The target was a phasin family protein from Hufsiella arboris, possibly a single domain of it: MAILNVSDLLNTMLGAAKESAAEKWPVMKDLATLSFKNISQNLVQIELMKLKGTITEEQSKLLIEMQKNAFKMMLLAQETVGLLIVEHTLNAALDAVRAVVNTAVGWTII

The starting binder was a nanobody (VHH): EVQLVESGGGVVQPGGSLRLSCVASRITIRGLDMAWYRQTPGNQRDWLATIRSNGATLYADSVKGRFTVSRDNAKNTVYLQMNSLRPEDTALYYCRDLNRYYWGQGTLVTVSS

Predicted complex (target, then binder):
Amino acid sequence: MAILNVSDLLNTMLGAAKESAAEKWPVMKDLATLSFKNISQNLVQIELMKLKGTITEEQSKLLIEMQKNAFKMMLLAQETVGLLIVEHTLNAALDAVRAVVNTAVGWTII
Amino acid sequence: EVQLVESGGGVVQPGGSLRLSCVASRITIRGLDMAWYRQTPGNQRDWLATIRSNGATLYADSVKGRFTVSRDNAKNTVYLQMNSLRPEDTALYYCRDLNRYYWGQGTLVTVSS
Repeated sequence: MAILNVSDLLNTMLGAAKESAAEKWPVMKDLATLSFKNISQNLVQIELMKLKGTITEEQSKLLIEMQKNAFKMMLLAQETVGLLIVEHTLNAALDAVRAVVNTAVGWTII
Repeated sequence: EVQLVESGGGVVQPGGSLRLSCVASRITIRGLDMAWYRQTPGNQRDWLATIRSNGATLYADSVKGRFTVSRDNAKNTVYLQMNSLRPEDTALYYCRDLNRYYWGQGTLVTVSS
């Protein structure tokens, strides 16, 4: 049985991101939530495509790097927080789901 | 050299059953996700079923309820039990390692009266 679940991934990432961003979370929350929802959806899709053999490990890593860069660009464009907090928030979110994602997919993609 | 070798194909009447085997060598399937595909001439290989390293299974709608994938890690083997076979199941059947991208050479299944 697959499968990663979008809501579970999103809620886990949001919890870790909120804790990491601390007092800056209210100004990051809306865009971060949108971005983590997209990341969660892509992670679920990667697992499904892997199980049908329609995506490679390299394609999966590239898709994830694109999503990480999009997160950084969107939050920095707001000009409310700096790169250090944006990167720490993203990394905290990804760290919180790293084991469950990489185990479910069978590759180290995050 | 890593090899996946399919066997168990043959000629069978509609409504019949066959059990395919895929034996791996020079790679252990323990820890790998394994899948079955089939191909008709002039078409892409169609995904049929996946068995995860933990034993969980996923099936294409076209074979759900008729085909069963299983694994025996001690024998380094994946199986495809095919029941209620139809003429449209006639194809070359392949197994595949979804983690490292190895393919077998295929075994032919012909369903005809």

Residues are numbered sequentially along each chain, not by an antibody scheme. All structures and binding outcomes here were computed, and none was measured.

The target site combined helical residues (E47, K50, L51, K52, E57 and A104) with loop residues (M1, A2, I3, G53, G106 and W107). The nanobody met it with all three binding loops, CDR1 to CDR3, and with framework residues Y37 and W47.

## Variant 1

Set against the starting design, A56M/N99T/Y101L was predicted to bind far more weakly. In CDR3, N99 had hydrogen-bonded to target K50 and the backbone at G106 and W107, while Y101 had rested against target W107 and bonded to the E57 backbone. CDR2 residue A56 had only grazed target M1. The variant had no reliable modelled placement, so its new contacts were unknown. Shorter T99 may have fallen short of its partners, but simultaneous mutations cannot be judged separately.

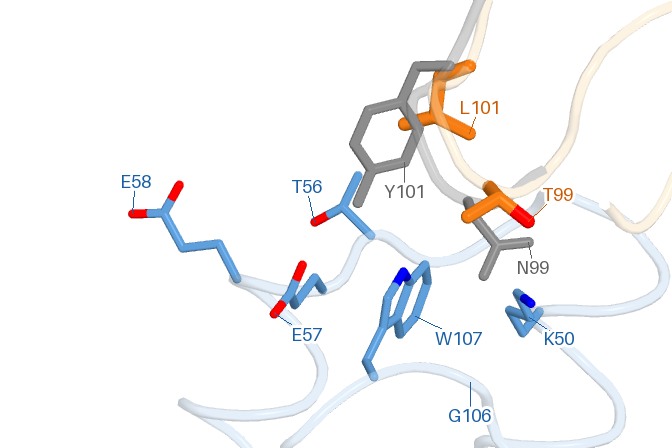
N99T and Y101L near target K50, E57 and W107, with old side chains gray, new ones orange and target residues blue. In every panel, a dashed line is a polar contact in that particular model; some don't hold up in repeat predictions, and the text doesn't count them.

## Variant 2

Next came T57V/R96Q/L98F, a much looser predicted binder than the starting design. CDR2 residue T57 had merely brushed target M1. In CDR3, R96 had hydrogen-bonded to the target's G53 backbone and L98 had nestled against target L51. No dependable pose emerged, perhaps because glutamine lacks arginine's reach or phenylalanine crowded the leucine pairing.

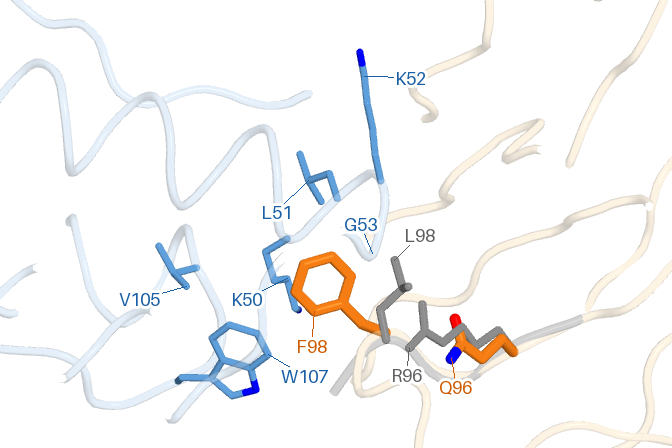
L98F and R96Q near target L51 and G53.

## Variant 3

With D33N/L58Y/N99Y, predicted binding was greatly diminished. CDR1 residue D33 had formed a salt bridge with target K50, and CDR2 residue L58 had lightly touched target L51. The complex could not be modelled with confidence. Asparagine keeps aspartate's shape without its charge, and tyrosine is much bulkier than N99, so both partners of K50 may have been compromised.

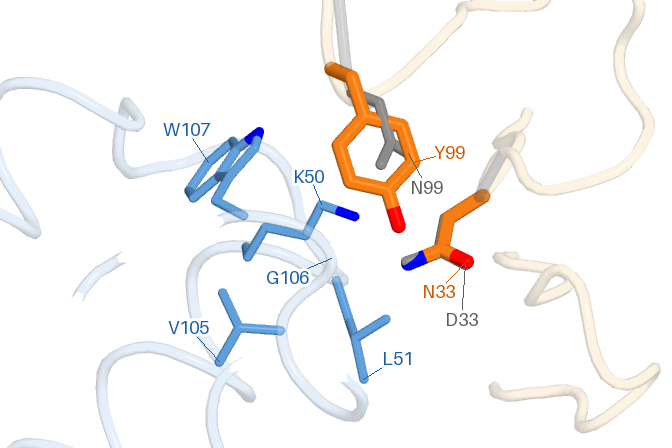
N99Y and D33N near target K50, G106 and W107.

## Variant 4

The model suggested that R96M/L98Y/Y101P left affinity far lower than before, with no settled pose. Methionine cannot donate the hydrogen bond that R96 gave target G53, and tyrosine added bulk beside target L51. Proline removed the ring lying against target W107 and may also have reshaped CDR3.

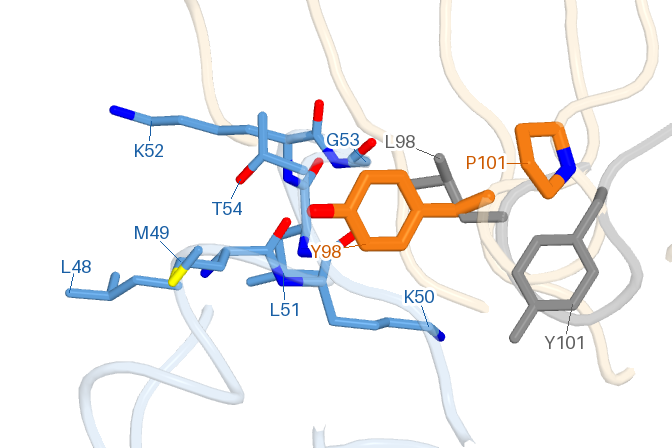
L98Y and Y101P near target K50, L51 and G53.

## Variant 5

The N99D/R100K/Y101D variant showed better predicted binding than the starting design. Where N99 had hydrogen-bonded to target K50, D99 formed a salt bridge. It kept the backbone hydrogen bond to target W107 but lost the bond to G106. Position 100 made no lasting contact either way, and D101 gave up the tyrosine's contacts with target E57 and W107.

The binder's R52 also now lay near K50, a potentially repulsive pairing. The new salt bridge plausibly outweighed these costs, although N99D was not tested alone. This became the best design so far, and all three mutations were carried forward.

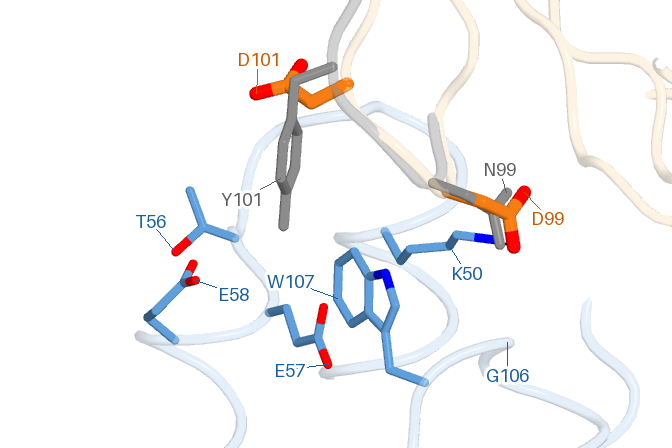
N99D and Y101D near target K50, E57 and W107.

## Variant 6

Against the new best design so far, D33Y/T50P/R52S was predicted to be far inferior and gave no trustworthy pose. In CDR2, T50 had hydrogen-bonded to the target's L51 backbone. R52 had paired with target E47, leaned on L51 and bonded to the A104 backbone. Proline cannot donate a hydrogen bond, serine is short and neutral, and Y33 could not form a salt bridge with K50, so several anchors were probably lost together.

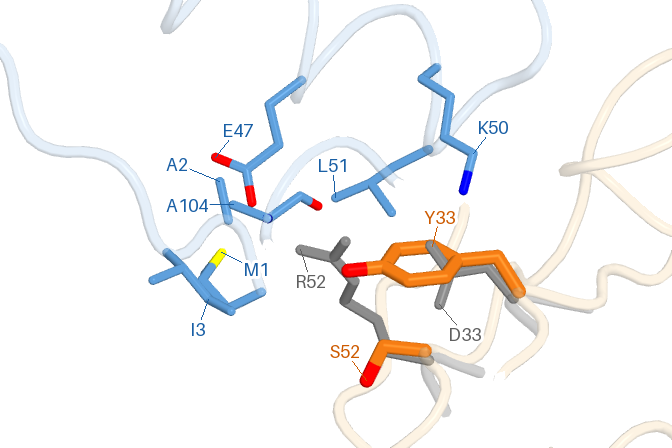
R52S and D33Y near target E47, K50 and L51.

## Variant 7

A56T/T57S/L98Y was evaluated next and came out as a much looser predicted binder, without a clear placement. A56 and T57 had only skimmed target M1, whereas L98 had sat firmly against target L51. The large, polar-tipped tyrosine was therefore the likeliest cause.

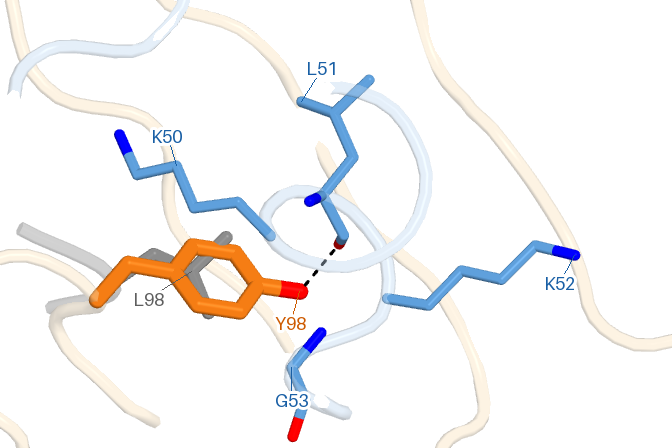
L98Y near target K50, L51 and G53.

## Variant 8

For D33N/L98I/D99E, computed binding fell sharply and the pose was unresolved. These conservative-looking mutations removed one charge facing target K50, lengthened the other acidic side chain, and moved the branch point of the residue against target L51. The result hinted that exact geometry mattered, though losing the D33 charge could have been enough.

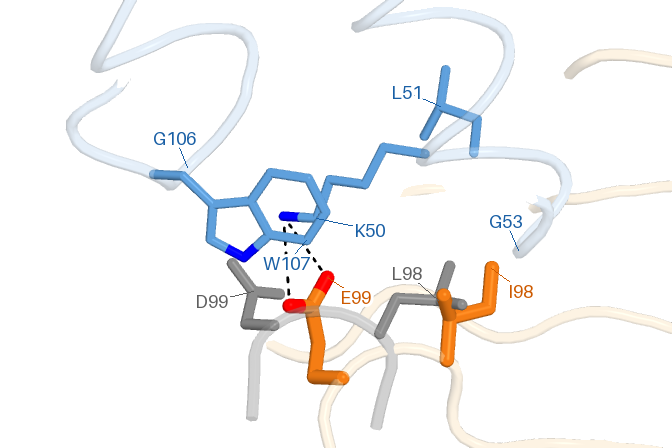
L98I and D99E near target K50, L51 and W107.

## Variant 9

The model put the affinity of D33R/T57N/L98F far below that of the best design so far and found no convincing pose. Arginine replaced an acid that had attracted target K50 with a charge likely to repel it. Phenylalanine again enlarged the partner of target L51, while T57 had little contact with M1 to lose.

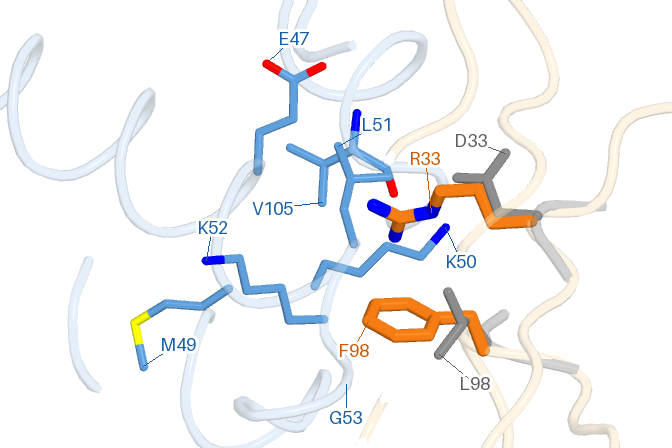
L98F and D33R near target K50 and L51.

## Variant 10

The G31N/D33T/N54D variant showed much poorer predicted binding and no reliable placement. Neither G31 in CDR1 nor N54 in CDR2 had touched the target consistently. That pointed to the loss of D33's salt bridge with target K50, although altered loop shape could not be excluded.

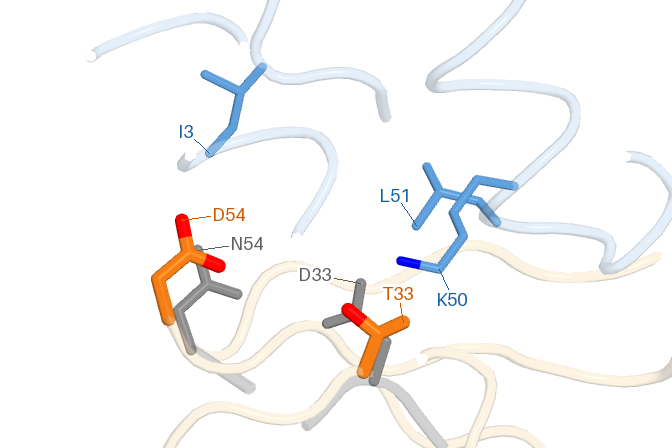
D33T and N54D near target I3, K50 and L51.

## Variant 11

Compared with the best design so far, T28D/L32H/N54S was predicted to bind more strongly. Positions 28 and 32 in CDR1 and 54 in CDR2 had no persistent target contact before or after, so their contacts did not explain the gain. An indirect effect on loop shape was one possibility. All three mutations were carried forward in the new best design so far.

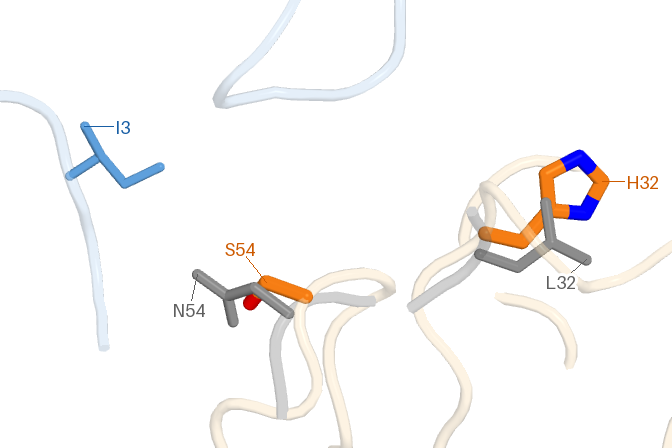
N54S and L32H near target I3.

## Variant 12

D33N/T50L/L98F proved a far looser predicted binder than that design, with an uncertain pose. It removed a charge facing target K50, replaced the hydroxyl that had bonded to the target's L51 backbone, and enlarged the side chain against L51. Any of these could have unsettled the interface.

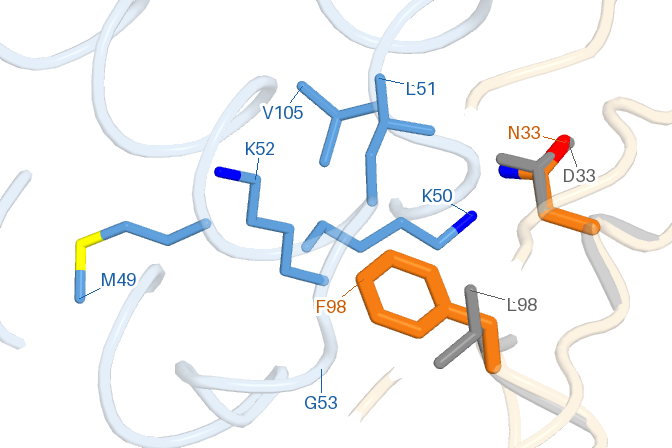
L98F and D33N near target K50 and L51.

## Variant 13

With L58Y/L98W/D99Y, modelled binding dropped steeply and no pose could be trusted. L58 had grazed target L51 and K52, L98 had pressed against L51, and D99 had paired with K50. The aromatic replacements probably crowded this patch, and tyrosine could not supply the lost negative charge.

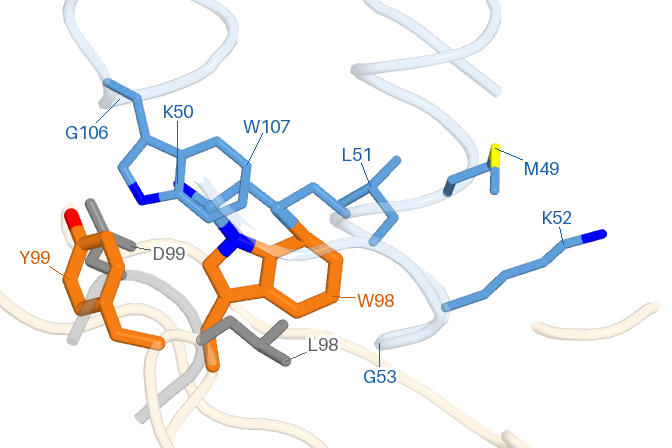
L98W and D99Y near target K50, L51 and W107.

## Variant 14

The model suggested that D33G/R52I/L58V left affinity much lower, with no secure placement. By this stage R52 bonded to the target backbone at M1 and A104, lay against M1 and L51, and paired with E47. Isoleucine could offer only the nonpolar part of that role. Glycine also removed a salt bridge to target K50, while valine shortened a marginal contact residue.

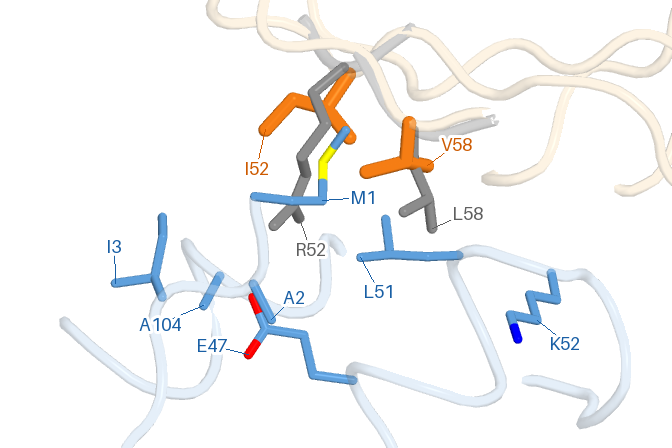
R52I and L58V near target M1, E47 and L51.

## Variant 15

The R52K/L98Q/D99H variant showed far poorer predicted binding and an indeterminate pose. Lysine kept the charge facing target E47 but lacked arginine's broad hydrogen-bonding head. Glutamine put a polar group beside target L51 and histidine removed an acid from K50, so this was no clean test of lysine.

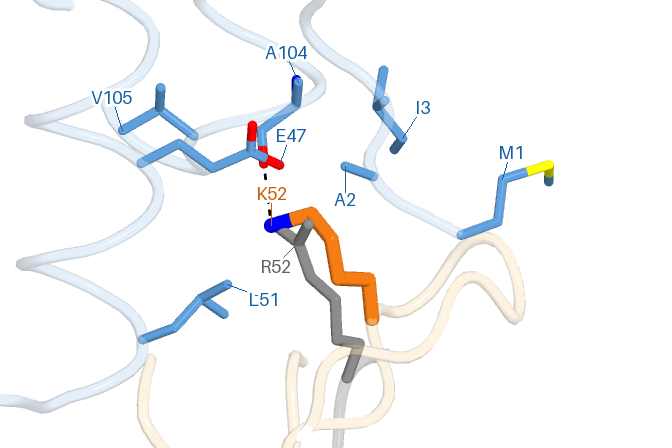
R52K near target M1, E47 and A104.

## Variant 16

Set against the best design so far, D33L/L58Q/L98N was far inferior in predicted binding and lacked a credible pose. It put a nonpolar residue beside charged target K50 and polar residues beside nonpolar L51, probably mismatching both surfaces.

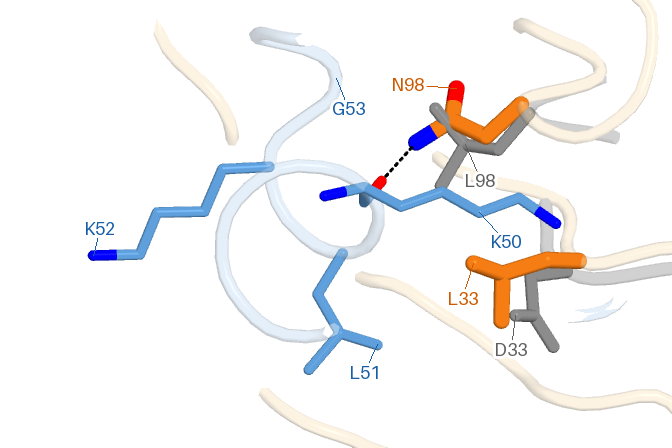
L98N and D33L near target K50 and L51.

## Variant 17

G31N/A56S/L58I came out as a looser predicted binder, though it kept a defined pose. Position 31 still made no regular contact. A56 by now sat snugly against target M1, whereas the more polar S56 only brushed it. I58 settled against target M1 and L51, where leucine had just grazed L51 and K52. The added packing apparently did not make up for the weaker contact at 56 or the loss of a flexible glycine.

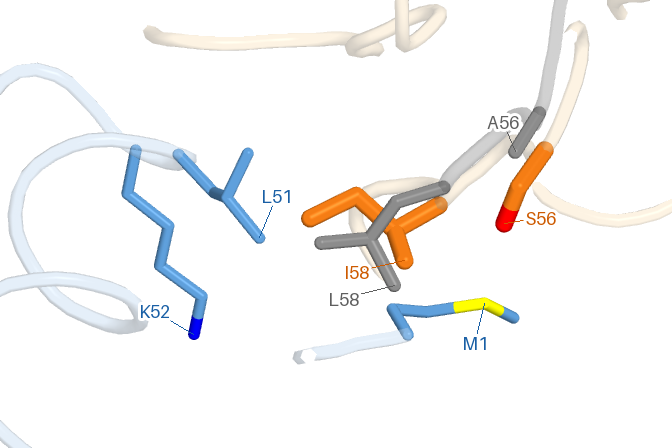
L58I and A56S near target M1, L51 and K52.

## Variant 18

For D33H/T50D/L98V, predicted binding was greatly reduced and the placement unclear. Histidine could not replace the negative charge at target K50, aspartate normally cannot donate a hydrogen bond as the T50 hydroxyl could, and valine may have been too short to reach target L51.

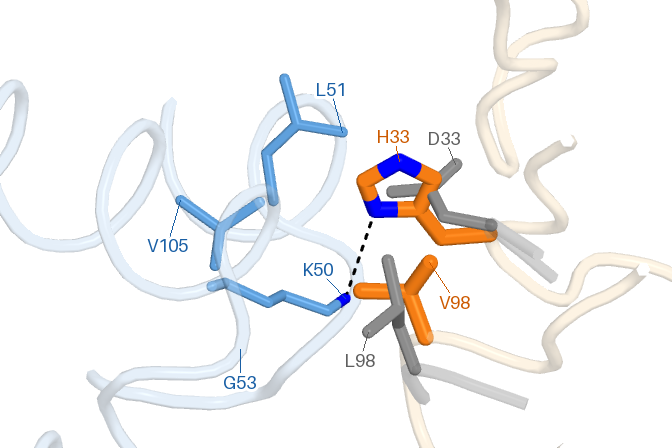
L98V and D33H near target K50 and L51.

## Variant 19

The model left R52G/T57V/L58I with far lower affinity and no dependable pose. T57 and L58 had touched the target only lightly, and L58I had been compatible with a pose in variant 17. The likeliest cause was removing the arginine side chain that linked target M1, E47, L51 and A104.

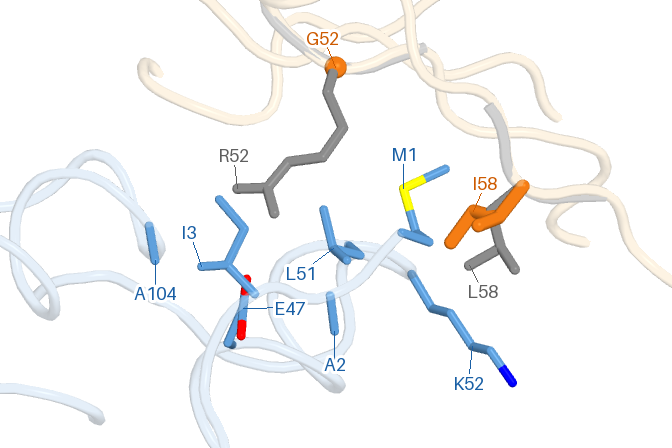
R52G and L58I near target M1, E47, L51 and A104.

## The final design

The best design overall was variant 11, carrying T28D/L32H/N54S/N99D/R100K/Y101D. It was predicted to bind far better than the start, with a confidently modelled interface.

Its sequence was: EVQLVESGGGVVQPGGSLRLSCVASRIDIRGHDMAWYRQTPGNQRDWLATIRSSGATLYADSVKGRFTVSRDNAKNTVYLQMNSLRPEDTALYYCRDLDKDYWGQGTLVTVSS

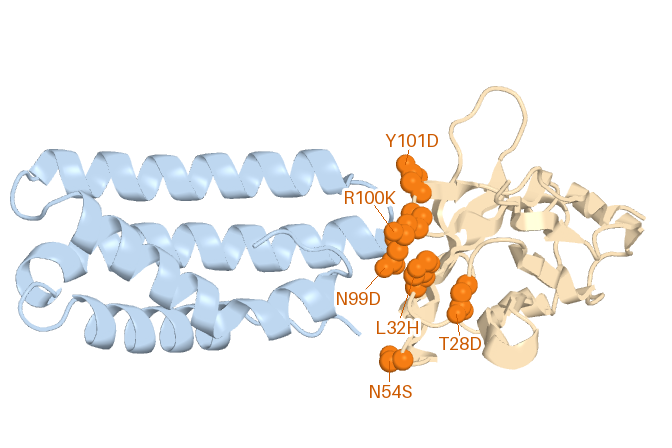
The whole final complex, with the target pale blue, the binder pale orange and side chains that differ from the start as orange spheres.

## What this target wants

The predictions favored a binder built around target K50 and L51: aspartates at binder positions 33 and 99 to pair with the lysine, and leucine at 98 against L51. They also favored arginine at 52, reaching target E47, M1 and A104, and a small nonpolar residue at 56 against M1. Binder T50, R96 and Y37 supplied hydrogen bonds to the target backbone at L51, G53 and K52 respectively, while W47 lay against K52. Y37 and W47 were never varied, and the aromatic ring at 101 was dispensable.

Every variant that changed D33, T50, R52, R96, L98 or D99 had far weaker predicted binding, although each carried other mutations too. The predictions thus favored avoiding neutral or positive replacements for the acids facing K50, changes in size or polarity at 98, and loss of the arginine at 52. Positions outside the direct contacts, such as 28, 32, 54 and 100, appeared to leave more room for change.